# Refining a minibinder against BolA

The binder covers a largely helical surface on BolA, a cell division protein from Gammaproteobacteria. This surface runs from a positively charged patch beside an exposed valine, past glutamines and a tyrosine, to a nonpolar patch where helix gives way to loop and strand.

Target sequence: MIEEIKKLIEQEINTTELRVDGDGSHYQVIVVSDQFEGLRAVKKQQMVYAAVNEHIASGEIHALTIKAYTPAEWEKAKLFV

Starting 75-residue minibinder: GFKAEGYRKADEARRLLERLPHTPENNADRGLLQDIYDWFGEVNRQYEGNETAQRIQYDAIITITDELLARLRAR

Here is the predicted structure of the unmutated complex.
Amino acid sequence: MIEEIKKLIEQEINTTELRVDGDGSHYQVIVVSDQFEGLRAVKKQQMVYAAVNEHIASGEIHALTIKAYTPAEWEKAKLFV
Amino acid sequence: GFKAEGYRKADEARRLLERLPHTPENNADRGLLQDIYDWFGEVNRQYEGNETAQRIQYDAIITITDELLARLRAR
């Protein structure tokens, strides 16, 4: 499932950094993209959820936490990851 | 449940914003709040009859709403 989530996100979003971890039930995603420039927090989240929508709807993904950053935001955030 | 919690928190943010002046910062948060309401509606529609799927994105919306509330309460 981790590799499938990575694949789906990379198909829809040009990422400069993509981290997906999970235990088979709960998944965490860090996604960095310049496509997030100028977007409010909700829009960044929606873009990523849209990439995996079918797997959420089917019940294959039970929980998914997303942290979406521009590259500039990531440079600051990565110090605390 | 989680839907009532989400809407209750968004309504609180709306009430706080109603008392604030029209500054660029406050207007940006009004836009964010509109996005929050729109997102609730999209999740309800997209996953109709599938509360497990709805919960996944409601949890994200509630987190963003809580961050908004914290900013507004400090303002």
């Amino acid at each position: 499932m981790i590799e499938e989530i990575k694949k789906l996100i990379e198909q829809e979003i040009n990422t400069t950094e993509l981290r997906v971890d999970g235990d088979g039930s709960h998944y965490q995603v860090i996604v960095v993209s310049d496509q997030f420039e100028g977007l409010r927090a909700v829009k960044k989240q929606q873009m990523v959820y849209a990439a995996v929508n079918e797997h959420i709807a089917s019940g294959e993904i039970h929980a998914l936490t997303i942290k979406a950053y521009t590259p500039a935001e990531w440079e600051k955030a990565k110090l605390f990851v | 449940g989680f839907k009532a919690e989400g809407y209750r928190k968004a309504d609180e943010a709306r009430r706080l914003l109603e008392r604030l002046p029209h500054t660029p910062e406050n207007n940006a948060d009004r836009g964010l709040l509109q996005d929050i309401y729109d997102w609730f509606g999209e999740v309800n529609r997209q996953y109709e009859g599938n509360e497990t799927a709805q919960r996944i994105q409601y949890d994200a919306i509630i987190t963003i709403t809580d961050e908004l509330l914290a900013r507004l309460r400090a303002r």

The binder met this surface with its second and third helices. Each variant was built on the best design so far, called the working design, and compared with it. All structures and binding outcomes here came from computation, and none was measured.

## 1. Gly31Ala and Asp35Ala

Both mutations lay in binder helix 2, where Gly31 grazed target Arg40, and Asp35 formed a salt bridge with that arginine and rested against target Val42. The variant ranked lower than the starting design. Ala31 added no contact, while Ala35 kept the valine contact but lost the salt bridge. The missing charge was the likely cause, although the mutations were not separated.

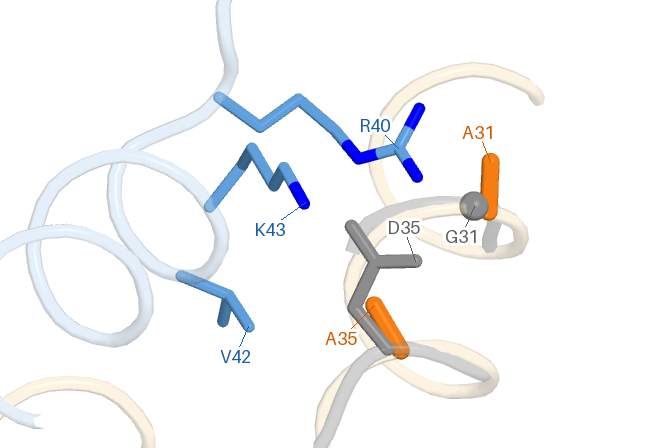
Asp35Ala and Gly31Ala near target Arg40, Val42 and Lys43, with old side chains in gray, new ones in orange and target residues in blue. The close-ups each come from a single predicted structure, whose polar contacts are dashed; a bond that most other predictions lack is treated as absent in the text.

## 2. Glu42Leu

Binder Glu42, in helix 2, was hydrogen-bonded to target Gln46. With leucine there, the variant ranked about level and was not kept. Leucine only brushed the glutamine, which suggested that the hydrogen bond was worth little, as is common where water can compete for polar groups.

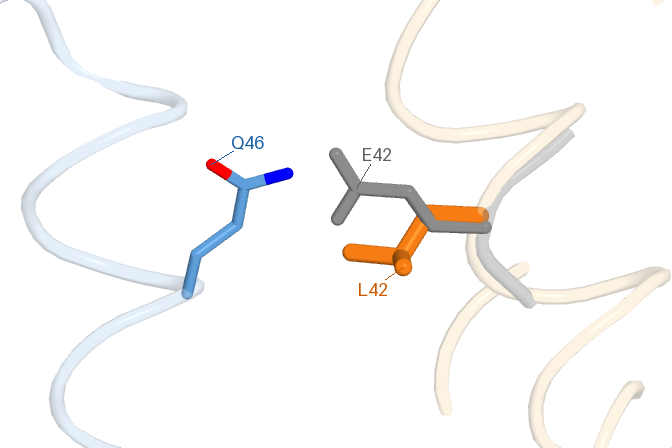
Glu42Leu beside target Gln46.

## 3. Leu32Tyr and Ile56Met

Binder Leu32, in helix 2, lay against target Val42, while binder Ile56, in helix 3, nestled among the target's Ile56, Ile61 and His62. The pair scored far below the working design. The variant could not be placed reliably on the target, so its contacts could not show which mutation was responsible.

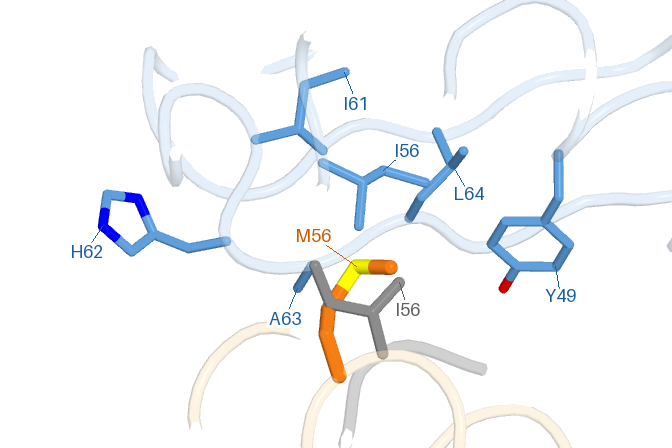
Ile56Met with target Tyr49, Ile56, Ile61, His62, Ala63 and Leu64.

## 4. Leu32Tyr

Next, the binder leucine touching target Val42 was changed alone. This variant ranked lower, though by less than the pair. Tyrosine still reached the valine, but its larger, more polar ring may have fitted less well. The comparison implied that Ile56Met had added to the earlier loss.

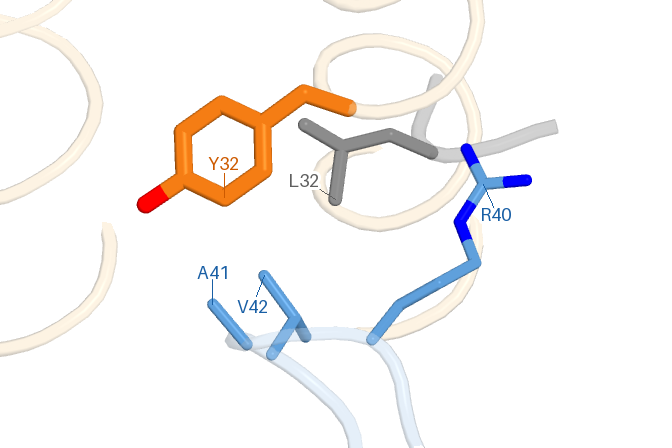
Leu32Tyr near target Arg40, Ala41 and Val42.

## 5. Gln46Met and Ala53Asp

Binder Gln46, in helix 2, made a hydrogen bond to target Asn53, and binder Ala53, in helix 3, sat against target Ile56. Together the mutations were expected to hurt greatly, and no dependable binding arrangement emerged. Losing a polar partner or putting a charge beside an isoleucine could each have contributed.

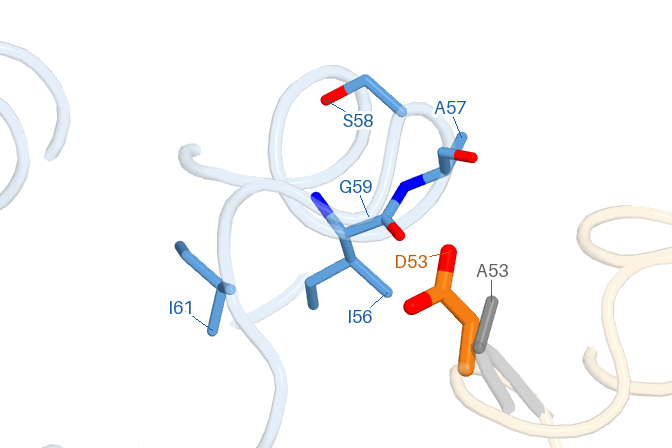
Ala53Asp near target Ile56, Ala57, Ser58, Gly59 and Ile61, with the variant superimposed on the earlier design's pose.

## 6. Trp39Ile

From binder helix 2, Trp39 spread across target Val42, Gln45, Gln46 and Tyr49. The isoleucine variant scored below the working design. The smaller side chain no longer reached target Gln45 or Tyr49, and binder Ile56 lost touch with target Ile61. New contacts from binder Leu32 to target Arg40 and from binder Asp35 to target Lys43 apparently could not replace the broad indole ring.

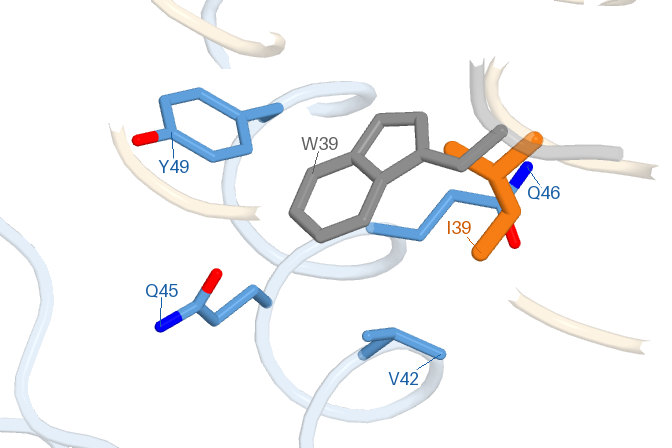
Trp39Ile facing target Val42, Gln45, Gln46 and Tyr49.

## 7. Ala28Glu and Thr52Gln

Binder Ala28, in helix 2, only just reached target Arg40, and binder Thr52, in helix 3, had no lasting target contact. The variant ranked higher and became the working design.

Glu28 lay along target Arg40 and formed a salt bridge with it, and binder Leu32 now touched that arginine too. The new Gln52 made a hydrogen bond to the backbone of target His62. Either mutation might have supplied the gain.

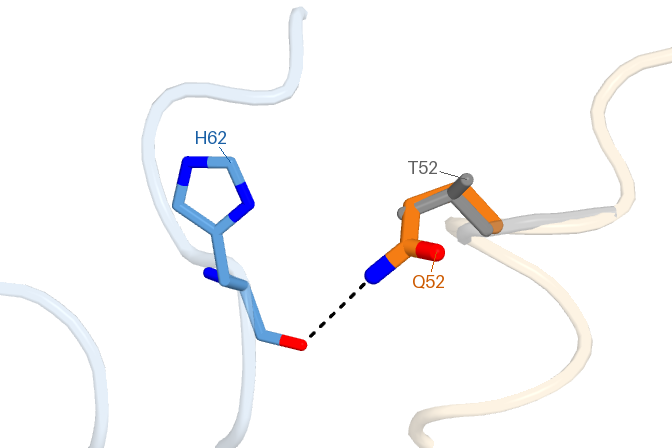
Thr52Gln beside target His62.

## 8. Ala53Glu

This mutation replaced the small binder methyl group that rested on target Ile56. The variant ranked far lower. Glutamate lost that contact and merely skimmed target Asn53. Binder Gln46 lost its hydrogen bond to that asparagine, and binder Tyr47 came away from target Ile56 and Ala57, although binder Glu28 gained a backbone hydrogen bond with target Arg40.

A larger, charged residue probably pried open this nonpolar corner, a reading that also fitted the aspartate in variant 5.

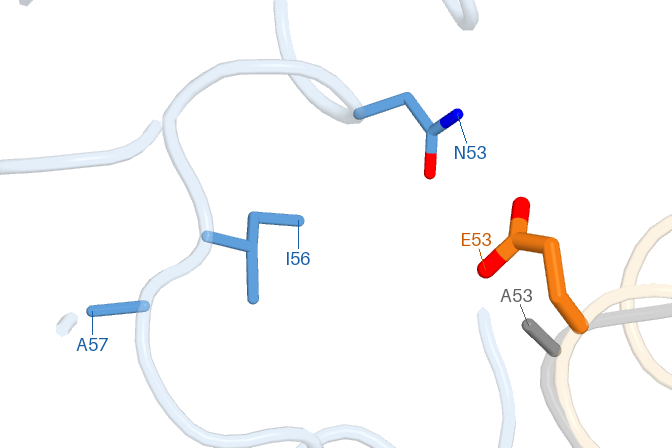
Ala53Glu near target Asn53, Ile56 and Ala57.

## 9. Asp35Glu

Binder Asp35, which paired with target Arg40 and touched target Val42, was lengthened by a methylene group. The result scored above the working design and replaced it. Glutamate kept both interactions and also settled against target Arg40 and Lys43. Its extra reach seemed to fit the same charge more closely into the basic patch.

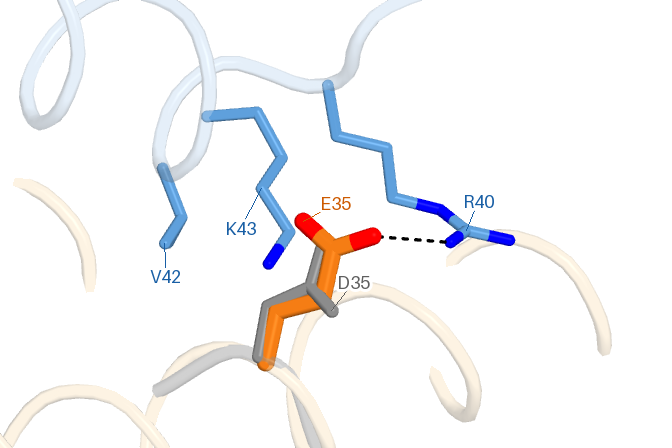
Asp35Glu with target Arg40, Val42 and Lys43.

## 10. Asn44Asp

Asn44, in binder helix 2, made no consistent contact with the target. Changing it to aspartate left the ranking much as it was, and asparagine stayed. Aspartate found no partner either, so added negative charge seemed to bring little at this distance from the target.

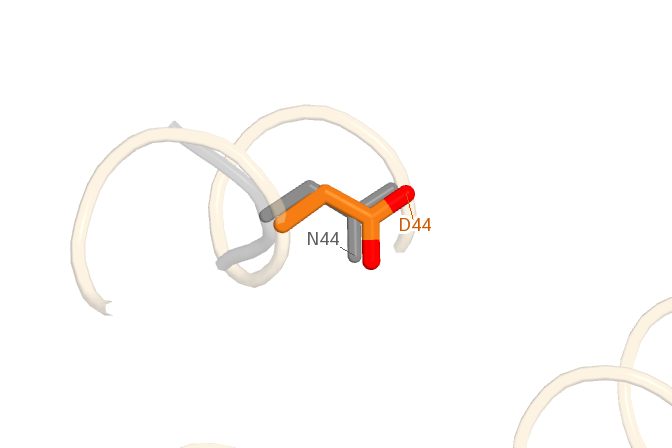
Asn44Asp, with no target residue close enough to be drawn.

## 11. Gln52Thr

Binder Gln52, hydrogen-bonded to the backbone of target His62, was returned to threonine. The variant scored on a par with the working design, which kept glutamine. The hydrogen bond disappeared at no evident cost, pointing to Ala28Glu as the likely source of the gain in variant 7.

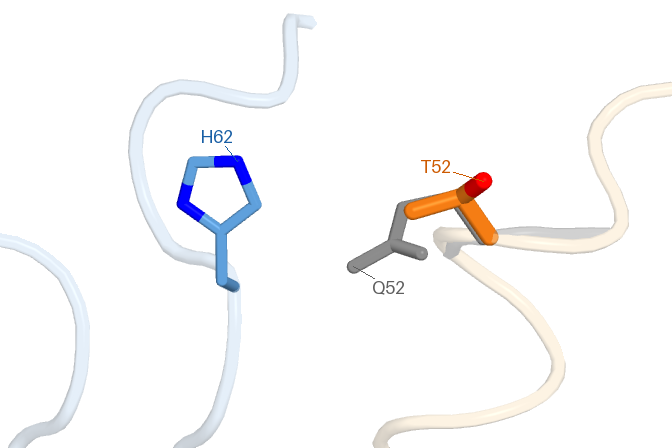
Gln52Thr next to target His62.

## 12. Gly31Leu

Binder Gly31 still made only glancing contact with target Arg40. Leucine was expected to help, and it was carried forward. It pressed against the arginine, while binder Glu28 gave up its own packing there but kept its salt bridge. Leucine probably covered the hydrocarbon part of the arginine, and it may also have steadied the helix, since it favors helices more than glycine does.

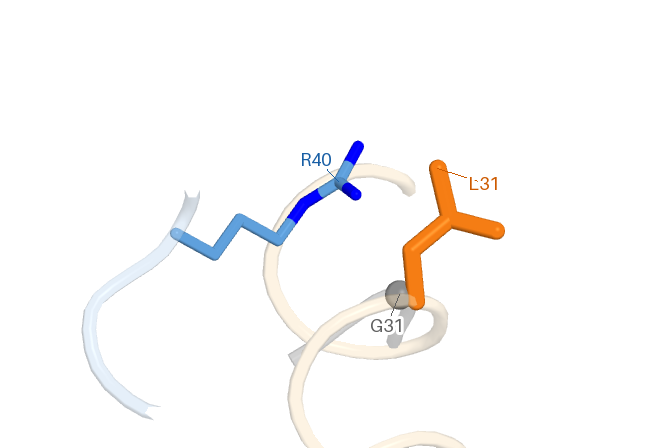
Gly31Leu beside target Arg40.

## 13. Glu35Asp

Binder Glu35, which touched target Arg40, Val42 and Lys43 and formed a salt bridge with the arginine, was shortened back to aspartate. The reversal ranked lower. The salt bridge and valine contact survived, but packing against the basic residues was lost, as was the contact between binder Ile56 and target Ile61. Length again appeared to matter along with charge.

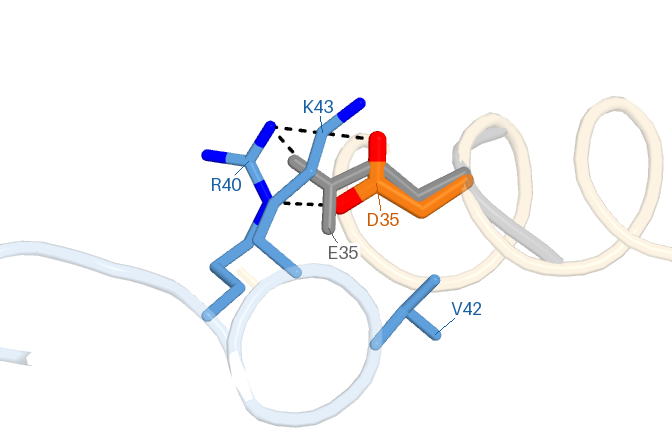
Glu35Asp near target Arg40, Val42 and Lys43.

## 14. Glu35Val

The same binder glutamate, spanning target Arg40, Val42 and Lys43, was changed to valine. This variant scored far below the working design, and its position on the target was uncertain. Valine is short, uncharged and branched close to the backbone, so it may have sacrificed reach, the salt bridge and some helix stability at once.

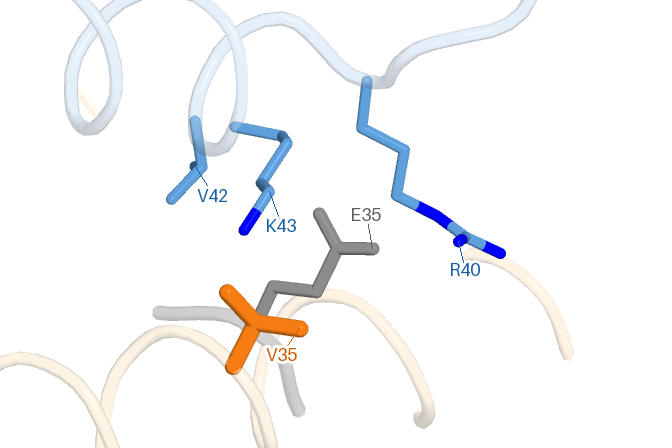
Glu35Val with target Arg40, Val42 and Lys43.

## 15. Glu35Ala and Ile56Leu

Binder Glu35 engaged the basic patch, while binder Ile56 by now touched the target's Ile56, Ile61, His62 and Ala63. The double mutation ranked far lower.

Alanine retained only target Val42, whereas leucine kept the isoleucine's partners and added target Tyr49. Binder Leu32 also lost target Arg40, and binder Ile64 lost target Ala41. Removing the glutamate was a likely cause given the earlier variants, but a cost from leucine could not be excluded.

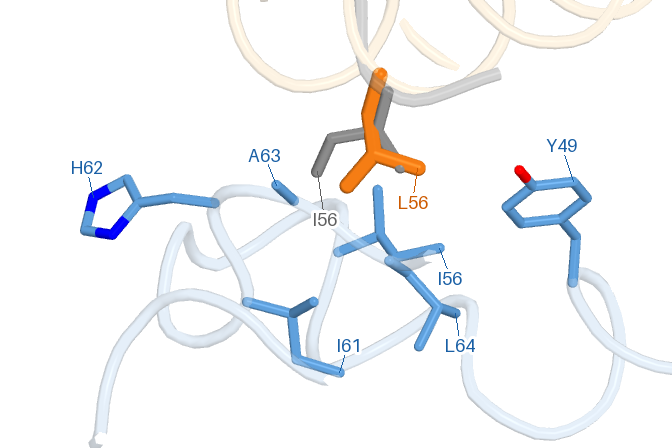
Ile56Leu among target Tyr49, Ile56, Ile61, His62, Ala63 and Leu64.

## 16. Leu31Tyr

Binder Leu31 lay against target Arg40. Tyrosine in its place ranked about equally, so leucine remained. The ring also rested on the arginine, suggesting that either an aliphatic or an aromatic side chain could provide this cover.

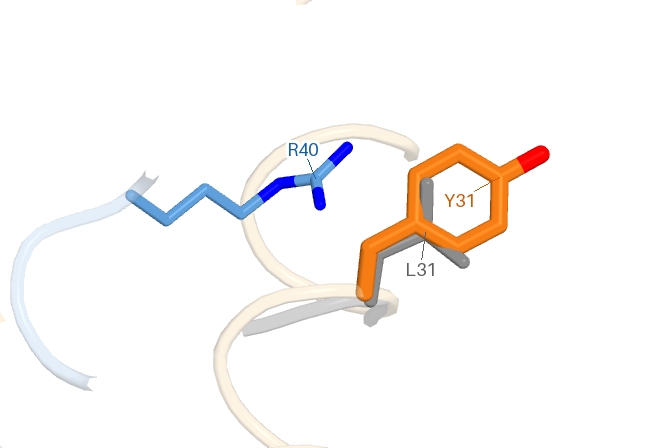
Leu31Tyr alongside target Arg40.

## 17. Asn27Asp

Asn27, in binder helix 2, had no stable partner on the target. The mutation made no clear difference to the ranking and was not adopted. Although adjacent to binder Glu28, the aspartate did not engage the target, presumably because it was poorly placed to reach the arginine.

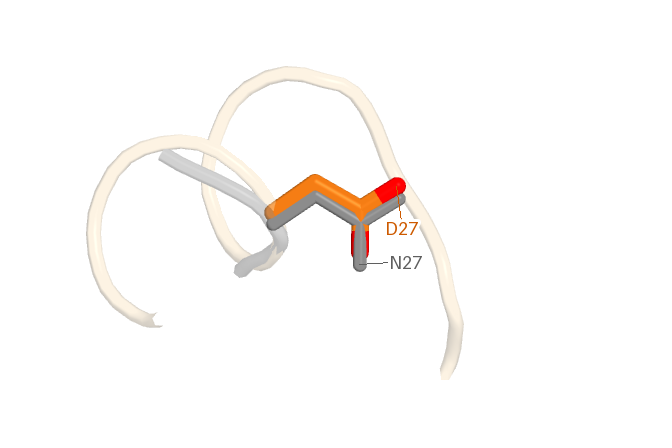
Asn27Asp, with no target residue near enough to show.

## 18. Glu35Asp and Glu42Thr

Binder Glu35 contacted target Arg40, Val42 and Lys43, and binder Glu42 was hydrogen-bonded to target Gln46. The combination was expected to hurt. Aspartate kept only the salt bridge and valine contact, threonine found no regular partner, and binder Leu32 slipped off target Val42. Variants 2 and 13 suggested that the shorter acid at position 35 explained most of the loss.

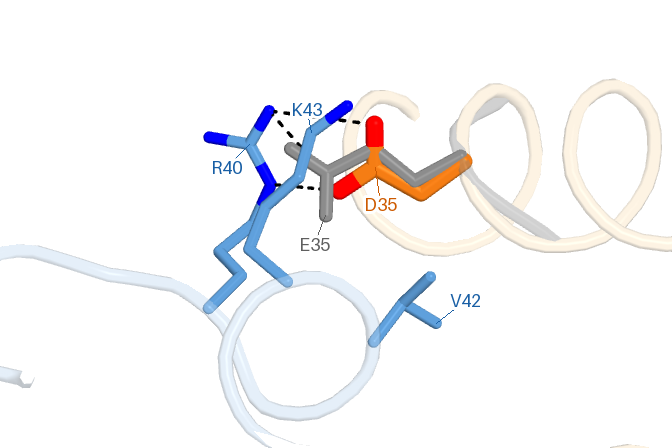
Glu35Asp facing target Arg40, Val42 and Lys43.

## 19. Gln57Tyr

Gln57, in binder helix 3, leaned on target Tyr49. The tyrosine variant ranked higher and became the working design. Its ring kept that contact, reached target Ile56 and formed a hydrogen bond with target Asn53, while binder Ile64 gained contact with target Gln45.

Meanwhile, binder Gln46 and Tyr47 lost their hydrogen bonds to target Asn53, and binder Glu42 lost its bond to target Gln46. Broader packing combined with a well-placed hydroxyl apparently outweighed these losses.

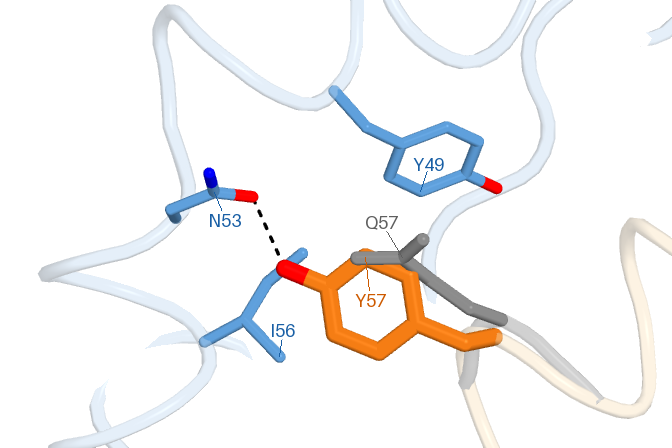
Gln57Tyr with target Tyr49, Asn53 and Ile56.

## The final design

Variant 19 was the best design overall and ranked far higher than the start, with a confidently predicted interface. It carried Ala28Glu, Gly31Leu, Asp35Glu, Thr52Gln and Gln57Tyr.

Final sequence: GFKAEGYRKADEARRLLERLPHTPENNEDRLLLQEIYDWFGEVNRQYEGNEQAQRIYYDAIITITDELLARLRAR

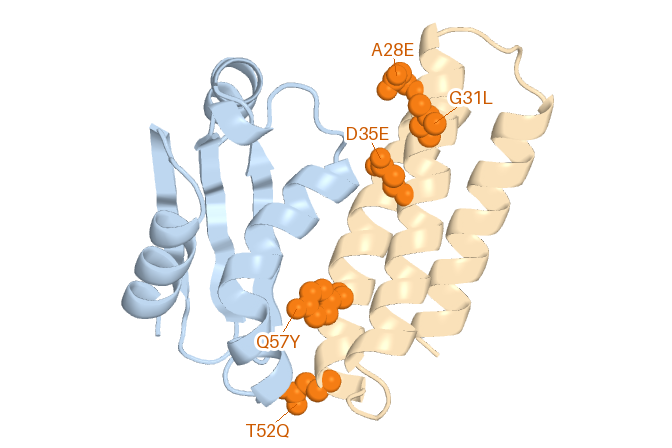
The final complex, with the target in pale blue, the binder in pale orange and side chains that differ from the start as orange spheres.

## What BolA wants from a binder

Around target Arg40, Val42 and Lys43, the predictions favored long acidic side chains backed by nonpolar packing. Glutamate was the best residue tried at binder position 35 and probably helped at 28. Binder position 31 accepted leucine or tyrosine, whereas 32 preferred leucine.

In the middle, they favored large aromatics, with binder Trp39 stretching from target Val42 to Tyr49 and binder Tyr57 joining target Tyr49, Asn53 and Ile56. At the nonpolar end, they supported keeping a small alanine at binder position 53 and, less certainly, isoleucine at 56. Binder Tyr47, Asn50, Ala60 and Ile64 completed the interface but were never varied.

The changes to avoid, by these predictions, were shortening or neutralizing binder Glu35, shrinking Trp39, and placing tyrosine at 32 or an acid at 53. Hydrogen bonds from binder positions 42 and 52 appeared dispensable, and acids at 27 and 44, out of contact with the target, brought no predicted gain.